Side-chain changes in a nanobody modelled against a Salmonella protein

The target was the large repetitive protein of Salmonella enterica.

Target sequence, possibly a single domain: MPKNVVISEDGASISGTAEPGSAITIATPDGTPLGSGKADGEGHFTLPLVPAQTNGEQVTVTATDSANNVSPPTTAQAPRYHRPG

Starting nanobody (VHH), numbered sequentially along the chain: QVQLVESGGGLVQAGGSLRLSCAASGNLGSINVVGWYRQTPGSQRELVATIILYKSSSAGNTNYVDSVKGRFTISGDNAKNTVYLQMSSLKPEDTAVYYCNLKAINLRRESVYDYWGQGTQVTVSS

Predicted starting complex, target first:
Amino acid sequence: MPKNVVISEDGASISGTAEPGSAITIATPDGTPLGSGKADGEGHFTLPLVPAQTNGEQVTVTATDSANNVSPPTTAQAPRYHRPG
Amino acid sequence: QVQLVESGGGLVQAGGSLRLSCAASGNLGSINVVGWYRQTPGSQRELVATIILYKSSSAGNTNYVDSVKGRFTISGDNAKNTVYLQMSSLKPEDTAVYYCNLKAINLRRESVYDYWGQGTQVTVSS
């Protein structure tokens, strides 16, 4: 289960911890992909969100190990952030 | 509830090809992790290939065990709720019952639900 999941203030990245080496999948609750990667040997991940999440959206993170065991997802809320033009 | 129906198995000579299908129906997750497994009598089911499918996108991440890399391809068709396993360069050791597994990820409930098909026999003669 991913832990300590945090979205950056500009909504452009997400970080947290999971089982070392697990595949990390990041999506909106309706299943729109936002990013993917792997947790490192210490279980840390920091991954870009594409597109950036800037309107208070819910973002979910799942971890899947090499034996295809899928963790329950963890949810975090994106910031409300608008950069003036 | 999700139901899975495998098809496409049969008898084929070594070096040949088969395409397995796994048709899913019912209340799928926002994200679905679909895997093909295979089993011979007296052994545990072994993972063959996986694909991660997003309900809102056609893109999916694939993974394969070493023994099938370069010979098997897993793919999805979101419009048909179907996952395929294209098997090429088949060997007698690929003979097994092939099972489709779907792990439905419900992001709102933070839950994972696991479903299995009935299996389809693949027999590769020498």
């Amino acid at each position: 289960m991913p832990k300590n999941v945090v979205i950056s203030e500009d909504g452009a990245s997400i970080s947290g911890t999971a089982e070392p080496g697990s595949a990390i999948t990041i999506a909106t609750p309706d299943g729109t992909p936002l990013g993917s990667g792997k947790a490192d040997g210490e279980g840390h991940f920091t991954l870009p969100l594409v597109p950036a999440q800037t309107n208070g959206e819910q973002v979910t993170v799942t971890a899947t190990d090499s034996a295809n065991n899928v963790s329950p997802p963890t949810t975090a809320q994106a910031p409300r952030y608008h950069r003036p033009g | 509830q999700v139901q899975l129906v495998e098809s496409g198995g049969g008898l084929v000579q070594a070096g040949g090809s088969l395409r397995l299908s796994c048709a899913a129906s019912g209340n799928l997750g926002s994200i679905n992790v679909v895997g093909w497994y295979r089993q011979t009598p007296g052994s545990q089911r072994e993972l063959v290939a996986t694909i991660i499918l997003y309900k809102s996108s056609s893109a999916g991440n694939t993974n394969y065990v070493d023994s099938v890399k370069g010979r098997f391809t897993i793919s999805g068709d979101n419009a048909k709720n179907t996952v395929y396993l294209q098997m090429s360069s088949l060997k007698p050791e690929d003979t097994a019952v092939y099972y489709c597994n779907l792990k439905a990820i419900n992001l709102r409930r933070e839950s994972v639900y696991d479903y299995w098909g009935q299996g389809t026999q693949v027999t590769v003669s020498s």

All structures and effects on binding described here were predicted by computation, and none was measured in an experiment.

1. The first variant changed S to H at position 30, in the binder's CDR1. The starting design had no reliable placement on the target, so S30 had no assignable partners. The modelled interface improved greatly, and the change was kept. H30 lay against the target's loop residues D30 and G31, where its compact ring may have offered a fitting surface that serine lacked.

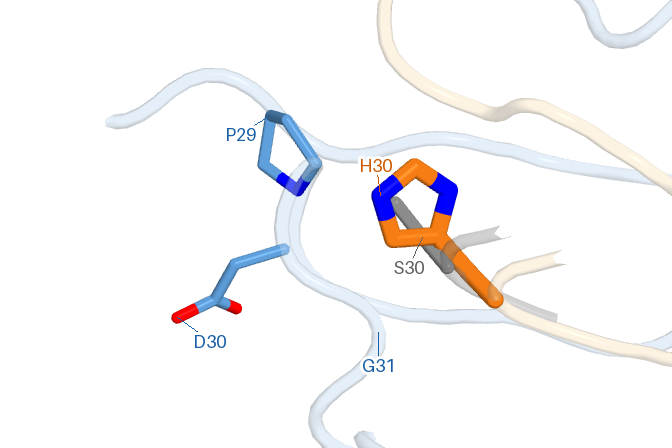
S to H at binder position 30, with the old side chain gray, the new one orange, and target P29, D30 and G31 blue. Here and below, any dashes link polar atoms that lie close in one sampled model; only those that persist from model to model count as bonds in the text.

2. In CDR3, I was changed to Y at position 105, where the isoleucine had rested on target V70 and P73. The modelled interaction got much weaker, and I105 stayed. The variant had no dependable binding orientation, perhaps because a broad, hydroxyl-bearing ring suited this small nonpolar patch less well than a branched aliphatic chain.

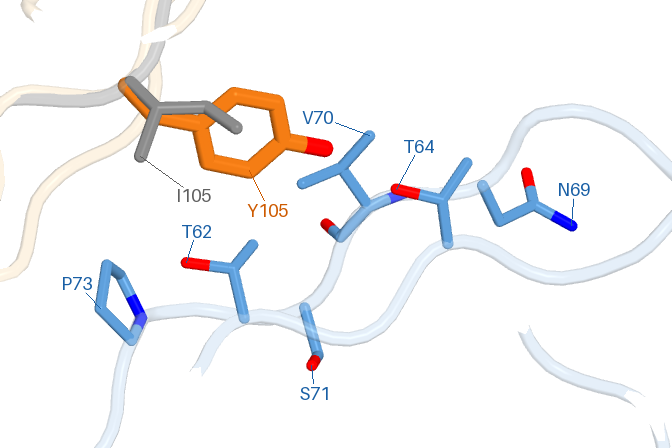
I to Y at position 105, overlaid on the earlier design's pose, with target T62, T64, V70 and P73.

3. Also in CDR3, L was changed to Q at position 107. The leucine had touched target P29, T60 and P73. The modelled interface deteriorated sharply, and the change was dropped. The binder could no longer be placed with confidence. A polar amide was probably a poor substitute for leucine against the proline rings.

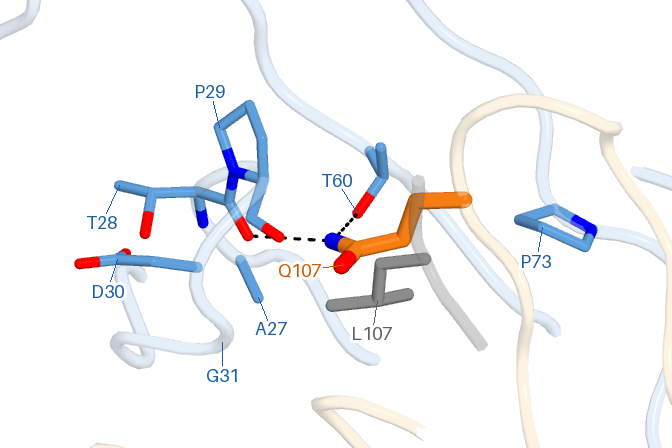
L to Q at position 107, near target P29, T60 and P73.

4. The next change was T to Y at position 50, in CDR2, where threonine had contacted target N68. The modelled interaction got stronger, and the variant with H30 and Y50 became the best design so far. Y50 lay against target T64, S66 and N68 and hydrogen-bonded to the backbone of target D65. Binder I31 also gained contact with target T25, and binder K103 with target N68. Tyrosine's particular fit along this loop may have helped, directly or by settling other binder residues.

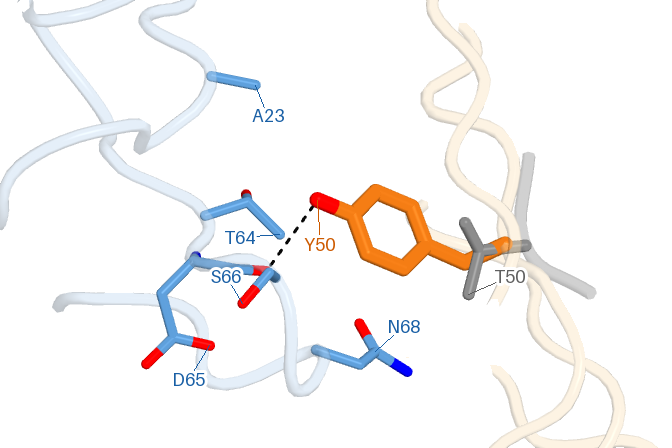
T to Y at position 50, with target T64, D65, S66 and N68.

5. L to Q at position 107 was tried again, now alongside Y50, with the leucine still touching target P29, T60 and P73. Against the best design so far, the modelled interface deteriorated greatly, so L107 remained. Q107 touched target P29 and T60, with hydrogen bonds to T60 and the backbone of target T28 and G31. Binder H30 gained a bond to the backbone of target D30, but binder I31, I52 and R108 lost target T25, T64 and P29, respectively. The added hydrogen bonds apparently could not repay the lost packing.

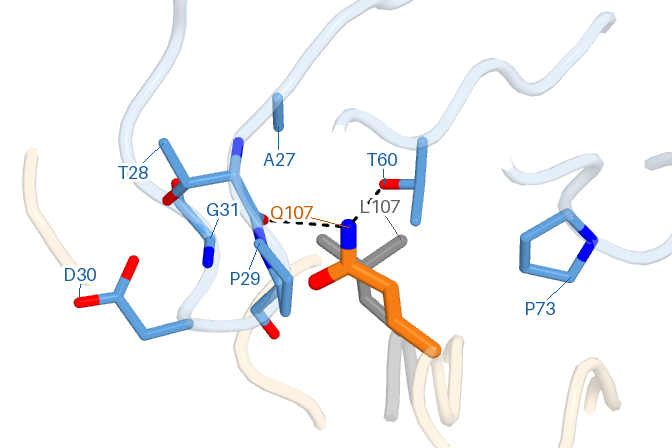
L to Q at position 107, shown with target T28, P29, G31, T60 and P73.

6. V was changed to T at position 112, a CDR3 site that had sat against target V70. The result was a much weaker modelled interaction, and valine was retained. T112 only grazed target V70 and S71, and binder I105 lost target P73. Threonine nearly matches valine in shape, so exchanging a methyl for a hydroxyl probably disturbed a nonpolar cluster.

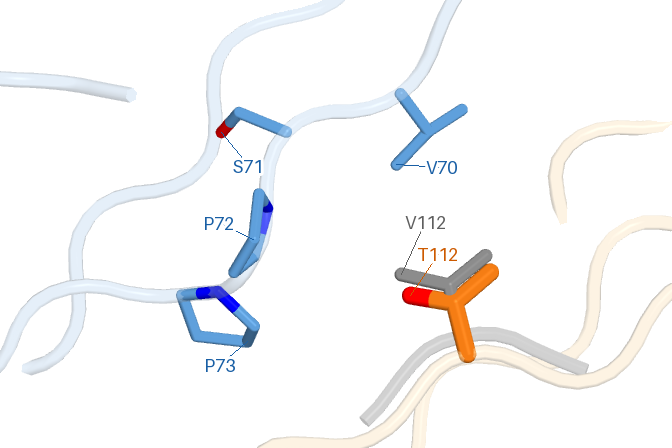
V to T at position 112, beside target V70, S71 and P73.

7. Y to Q at position 50 replaced the ring that had touched target T64, S66 and N68 and bonded to the D65 backbone. The modelled interface deteriorated severely, and Y50 stayed. Q50 kept the backbone bond and both touched and hydrogen-bonded to target N68, but no longer covered T64 or S66. Binder V33 gained target T64, binder I31 lost target T25, and binder K103 traded its packing against target N68 for a bond to that residue's backbone. Extra hydrogen bonds again seemed insufficient in themselves.

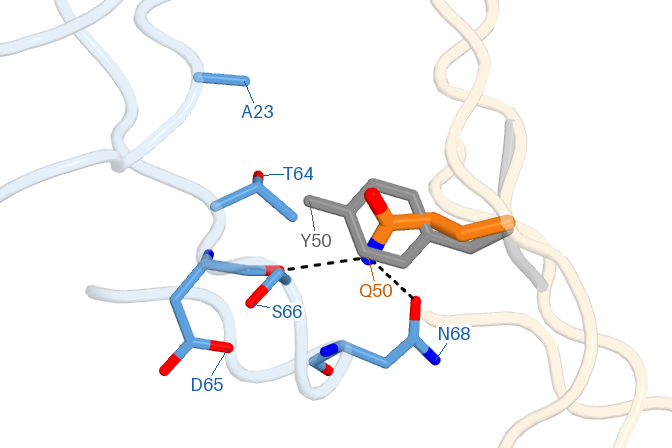
Y to Q at position 50, near target T64, D65, S66 and N68.

8. L was changed to G at position 107, the binder's contact with target P29, T60 and P73. The modelled interaction got far weaker, and the change was discarded. No trustworthy arrangement of the complex emerged. Glycine has no side chain to fill the space by the prolines, and it may also have loosened CDR3.

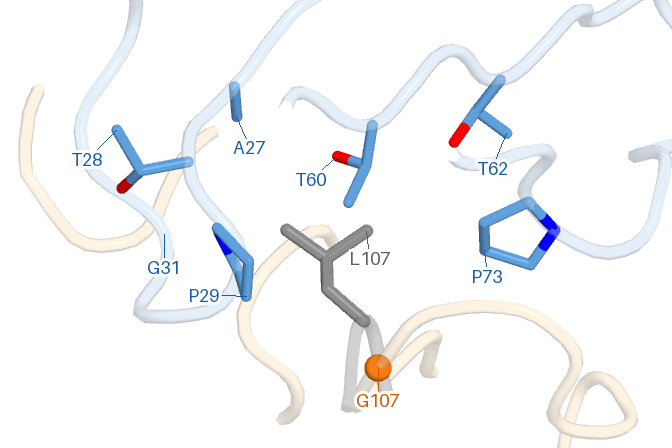
L to G at position 107, overlaid on the earlier design's pose, with target P29, T60 and P73.

9. This variant changed N to Y at position 106, in CDR3, where asparagine had only brushed target P73. The modelled interface deteriorated, so N106 was kept. Y106 made no consistent contact with the target. The contacts explained little here, although an effect on loop shape was possible.

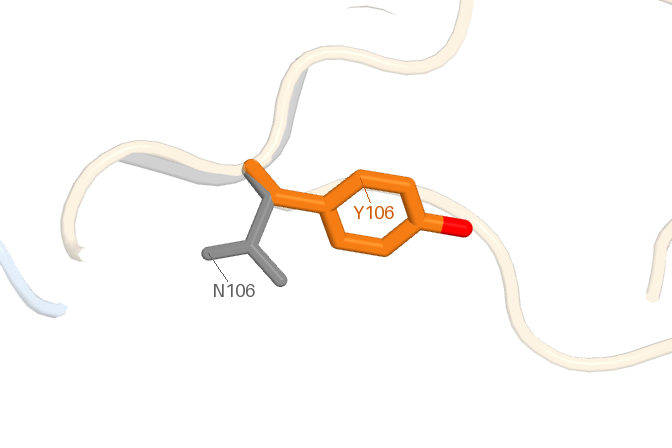
N to Y at position 106, with no target residue close enough to be drawn.

10. H was changed to R at position 30, where the histidine had lain against target D30 and G31. A large deterioration of the modelled interface followed, and H30 remained. R30 touched the same residues, while binder I31 lost target T25. A positive charge beside an aspartate was evidently not enough, which suggested that histidine's shape mattered more.

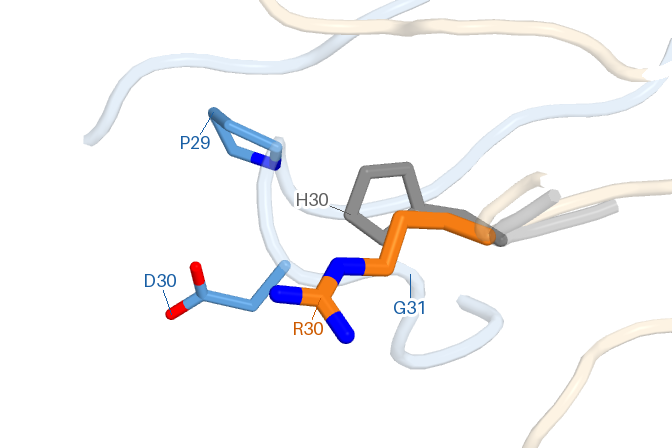
H to R at binder position 30, beside target P29, D30 and G31.

11. Y was changed to W at position 50. Tyrosine had met target T64, S66 and N68 and the backbone of D65. The modelled interaction got weaker, and the change was not adopted. W50 touched target T64 and N68 and hydrogen-bonded to the backbone of D65 and S66. Binder N63 gained target S66, but binder I31 and I52 lost target T25 and T64, respectively. The larger ring may have been accommodated at the expense of packing elsewhere.

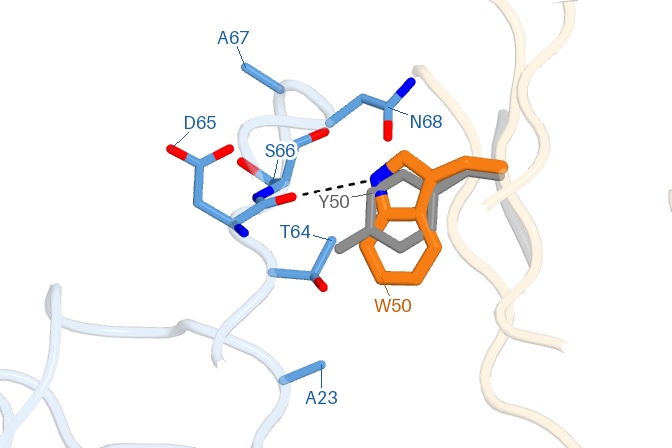
Y to W at position 50, with target T64, D65, S66 and N68.

12. L to Y at position 107 put an aromatic ring where leucine had met target P29, T60 and P73. The modelled interface deteriorated greatly, leaving L107 in place. The binder's position on the target became uncertain. Taken with glutamine and glycine, this suggested a site selective for both size and aliphatic character.

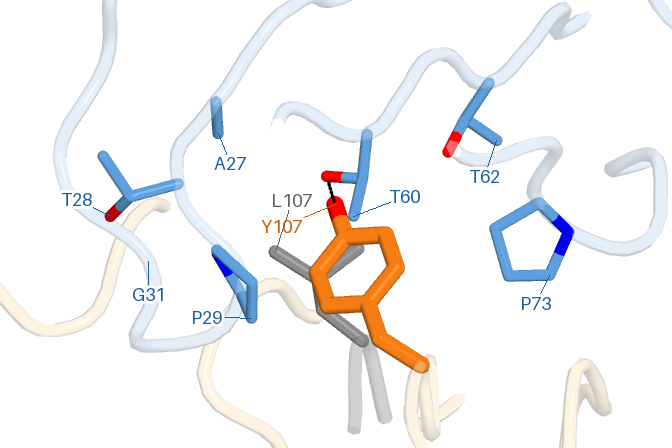
L to Y at position 107, near target P29, T60 and P73.

13. V was changed to H at position 112, where valine had contacted target V70. The modelled interaction got much weaker, and V112 stayed. H112 made only marginal contact with target V70. Binder Y50 and Y54 gained hydrogen bonds to the backbone of target T64 and I26, respectively, while binder I105 lost target P73 and binder R108 lost target P29. As with threonine, a more polar residue here seemed to unsettle CDR3 packing.

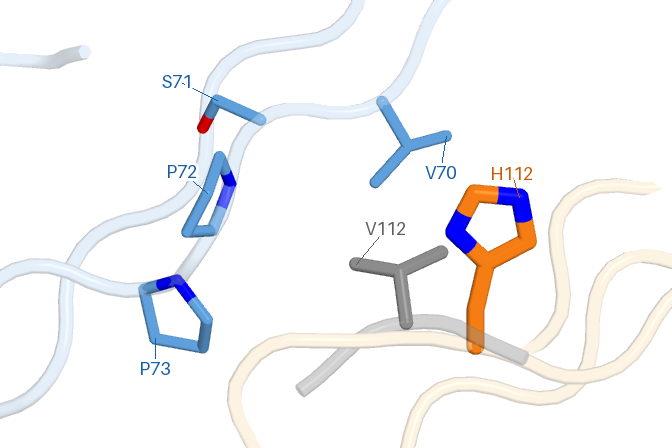
V to H at position 112, with target V70, S71 and P73.

14. Y to R at position 50 exchanged the ring lying along target T64, D65, S66 and N68 for a long, charged chain. The modelled interaction was essentially unchanged, and the best design so far kept Y50. R50 touched only target N68, while binder I31 lost target T25 and binder K103 lost target N68. These contacts did not explain why arginine matched tyrosine when glutamine and tryptophan had not.

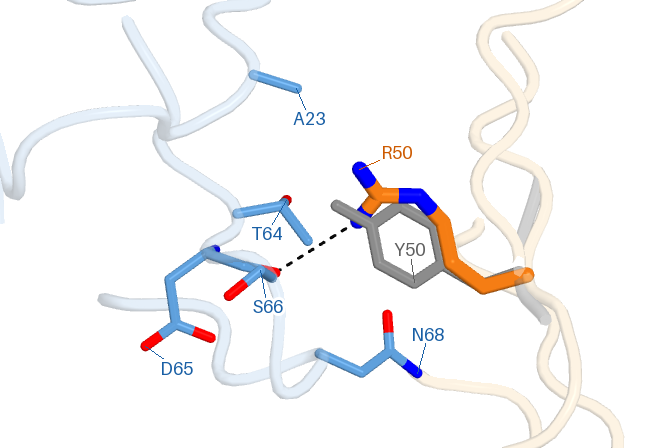
Y to R at position 50, shown with target T64, D65, S66 and N68.

15. N was changed to M at position 106, which had been in light contact with target P73. The modelled interface deteriorated, and asparagine was retained. M106 likewise skimmed target P73, and binder I31 lost target T25. The local contacts gave no clear reason, though both replacements here were larger and less polar than asparagine.

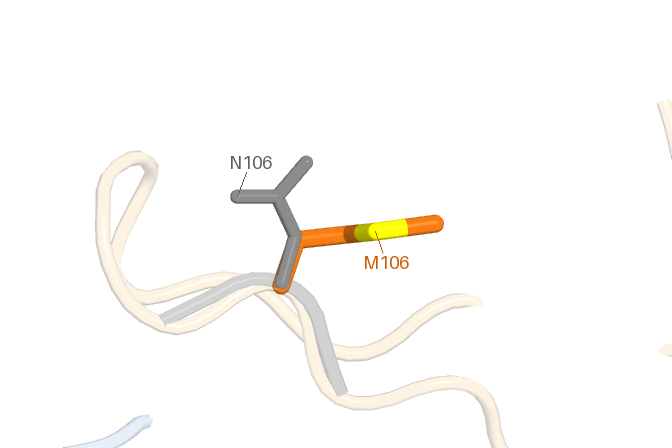
N to M at position 106, with no target residue near enough to be shown.

16. In CDR2, Y was changed to F at position 54, where tyrosine had rested on target T25 and P33. The modelled interface improved, and the change was kept. F54 held those contacts and added target A27 and G31. Losing the hydroxyl probably let the ring settle more fully onto this largely nonpolar patch.

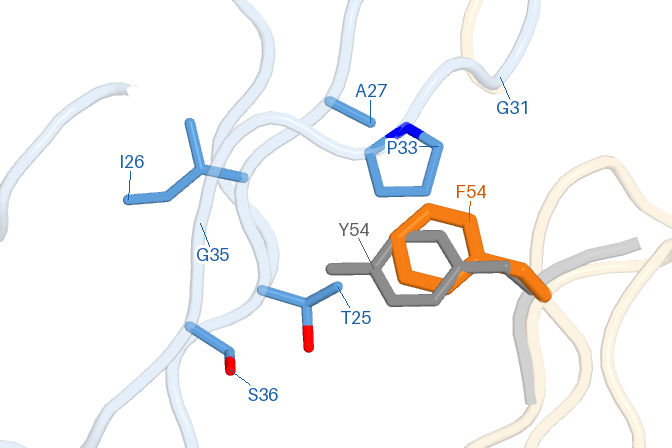
Y to F at position 54, with target T25, A27, G31 and P33.

The best design overall combined S to H at position 30, T to Y at position 50 and Y to F at position 54. Its modelled interface was greatly improved over the start and was predicted with confidence.

Final sequence: QVQLVESGGGLVQAGGSLRLSCAASGNLGHINVVGWYRQTPGSQRELVAYIILFKSSSAGNTNYVDSVKGRFTISGDNAKNTVYLQMSSLKPEDTAVYYCNLKAINLRRESVYDYWGQGTQVTVSS

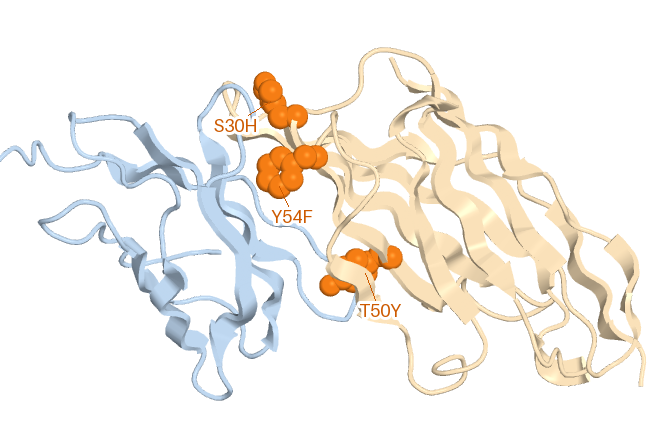
The whole final complex, with the target pale blue, the binder pale orange, and the changed side chains H30, Y50 and F54 as orange spheres.

Against this target, the predictions favored aliphatic side chains in the binder's CDR3: I105 on target V70 and P73, L107 on target P29, T60 and P73, and V112 on target V70. In the other binder loops they favored rings: H30 against target D30 and G31, F54 on the patch around target A27 and P33, and Y50 along target T64 to N68, although arginine did about as well there. Binder Y37 and E110 hydrogen-bonded to target N68 and T75, respectively, in the final model, but their importance was not tested.

The predictions disfavored polar or aromatic replacements at the aliphatic CDR3 sites, glycine at binder position 107, arginine at 30, glutamine or tryptophan at 50, and tyrosine or methionine in place of N106. Overall, they favored preserving well-fitted packing over adding hydrogen bonds at its expense.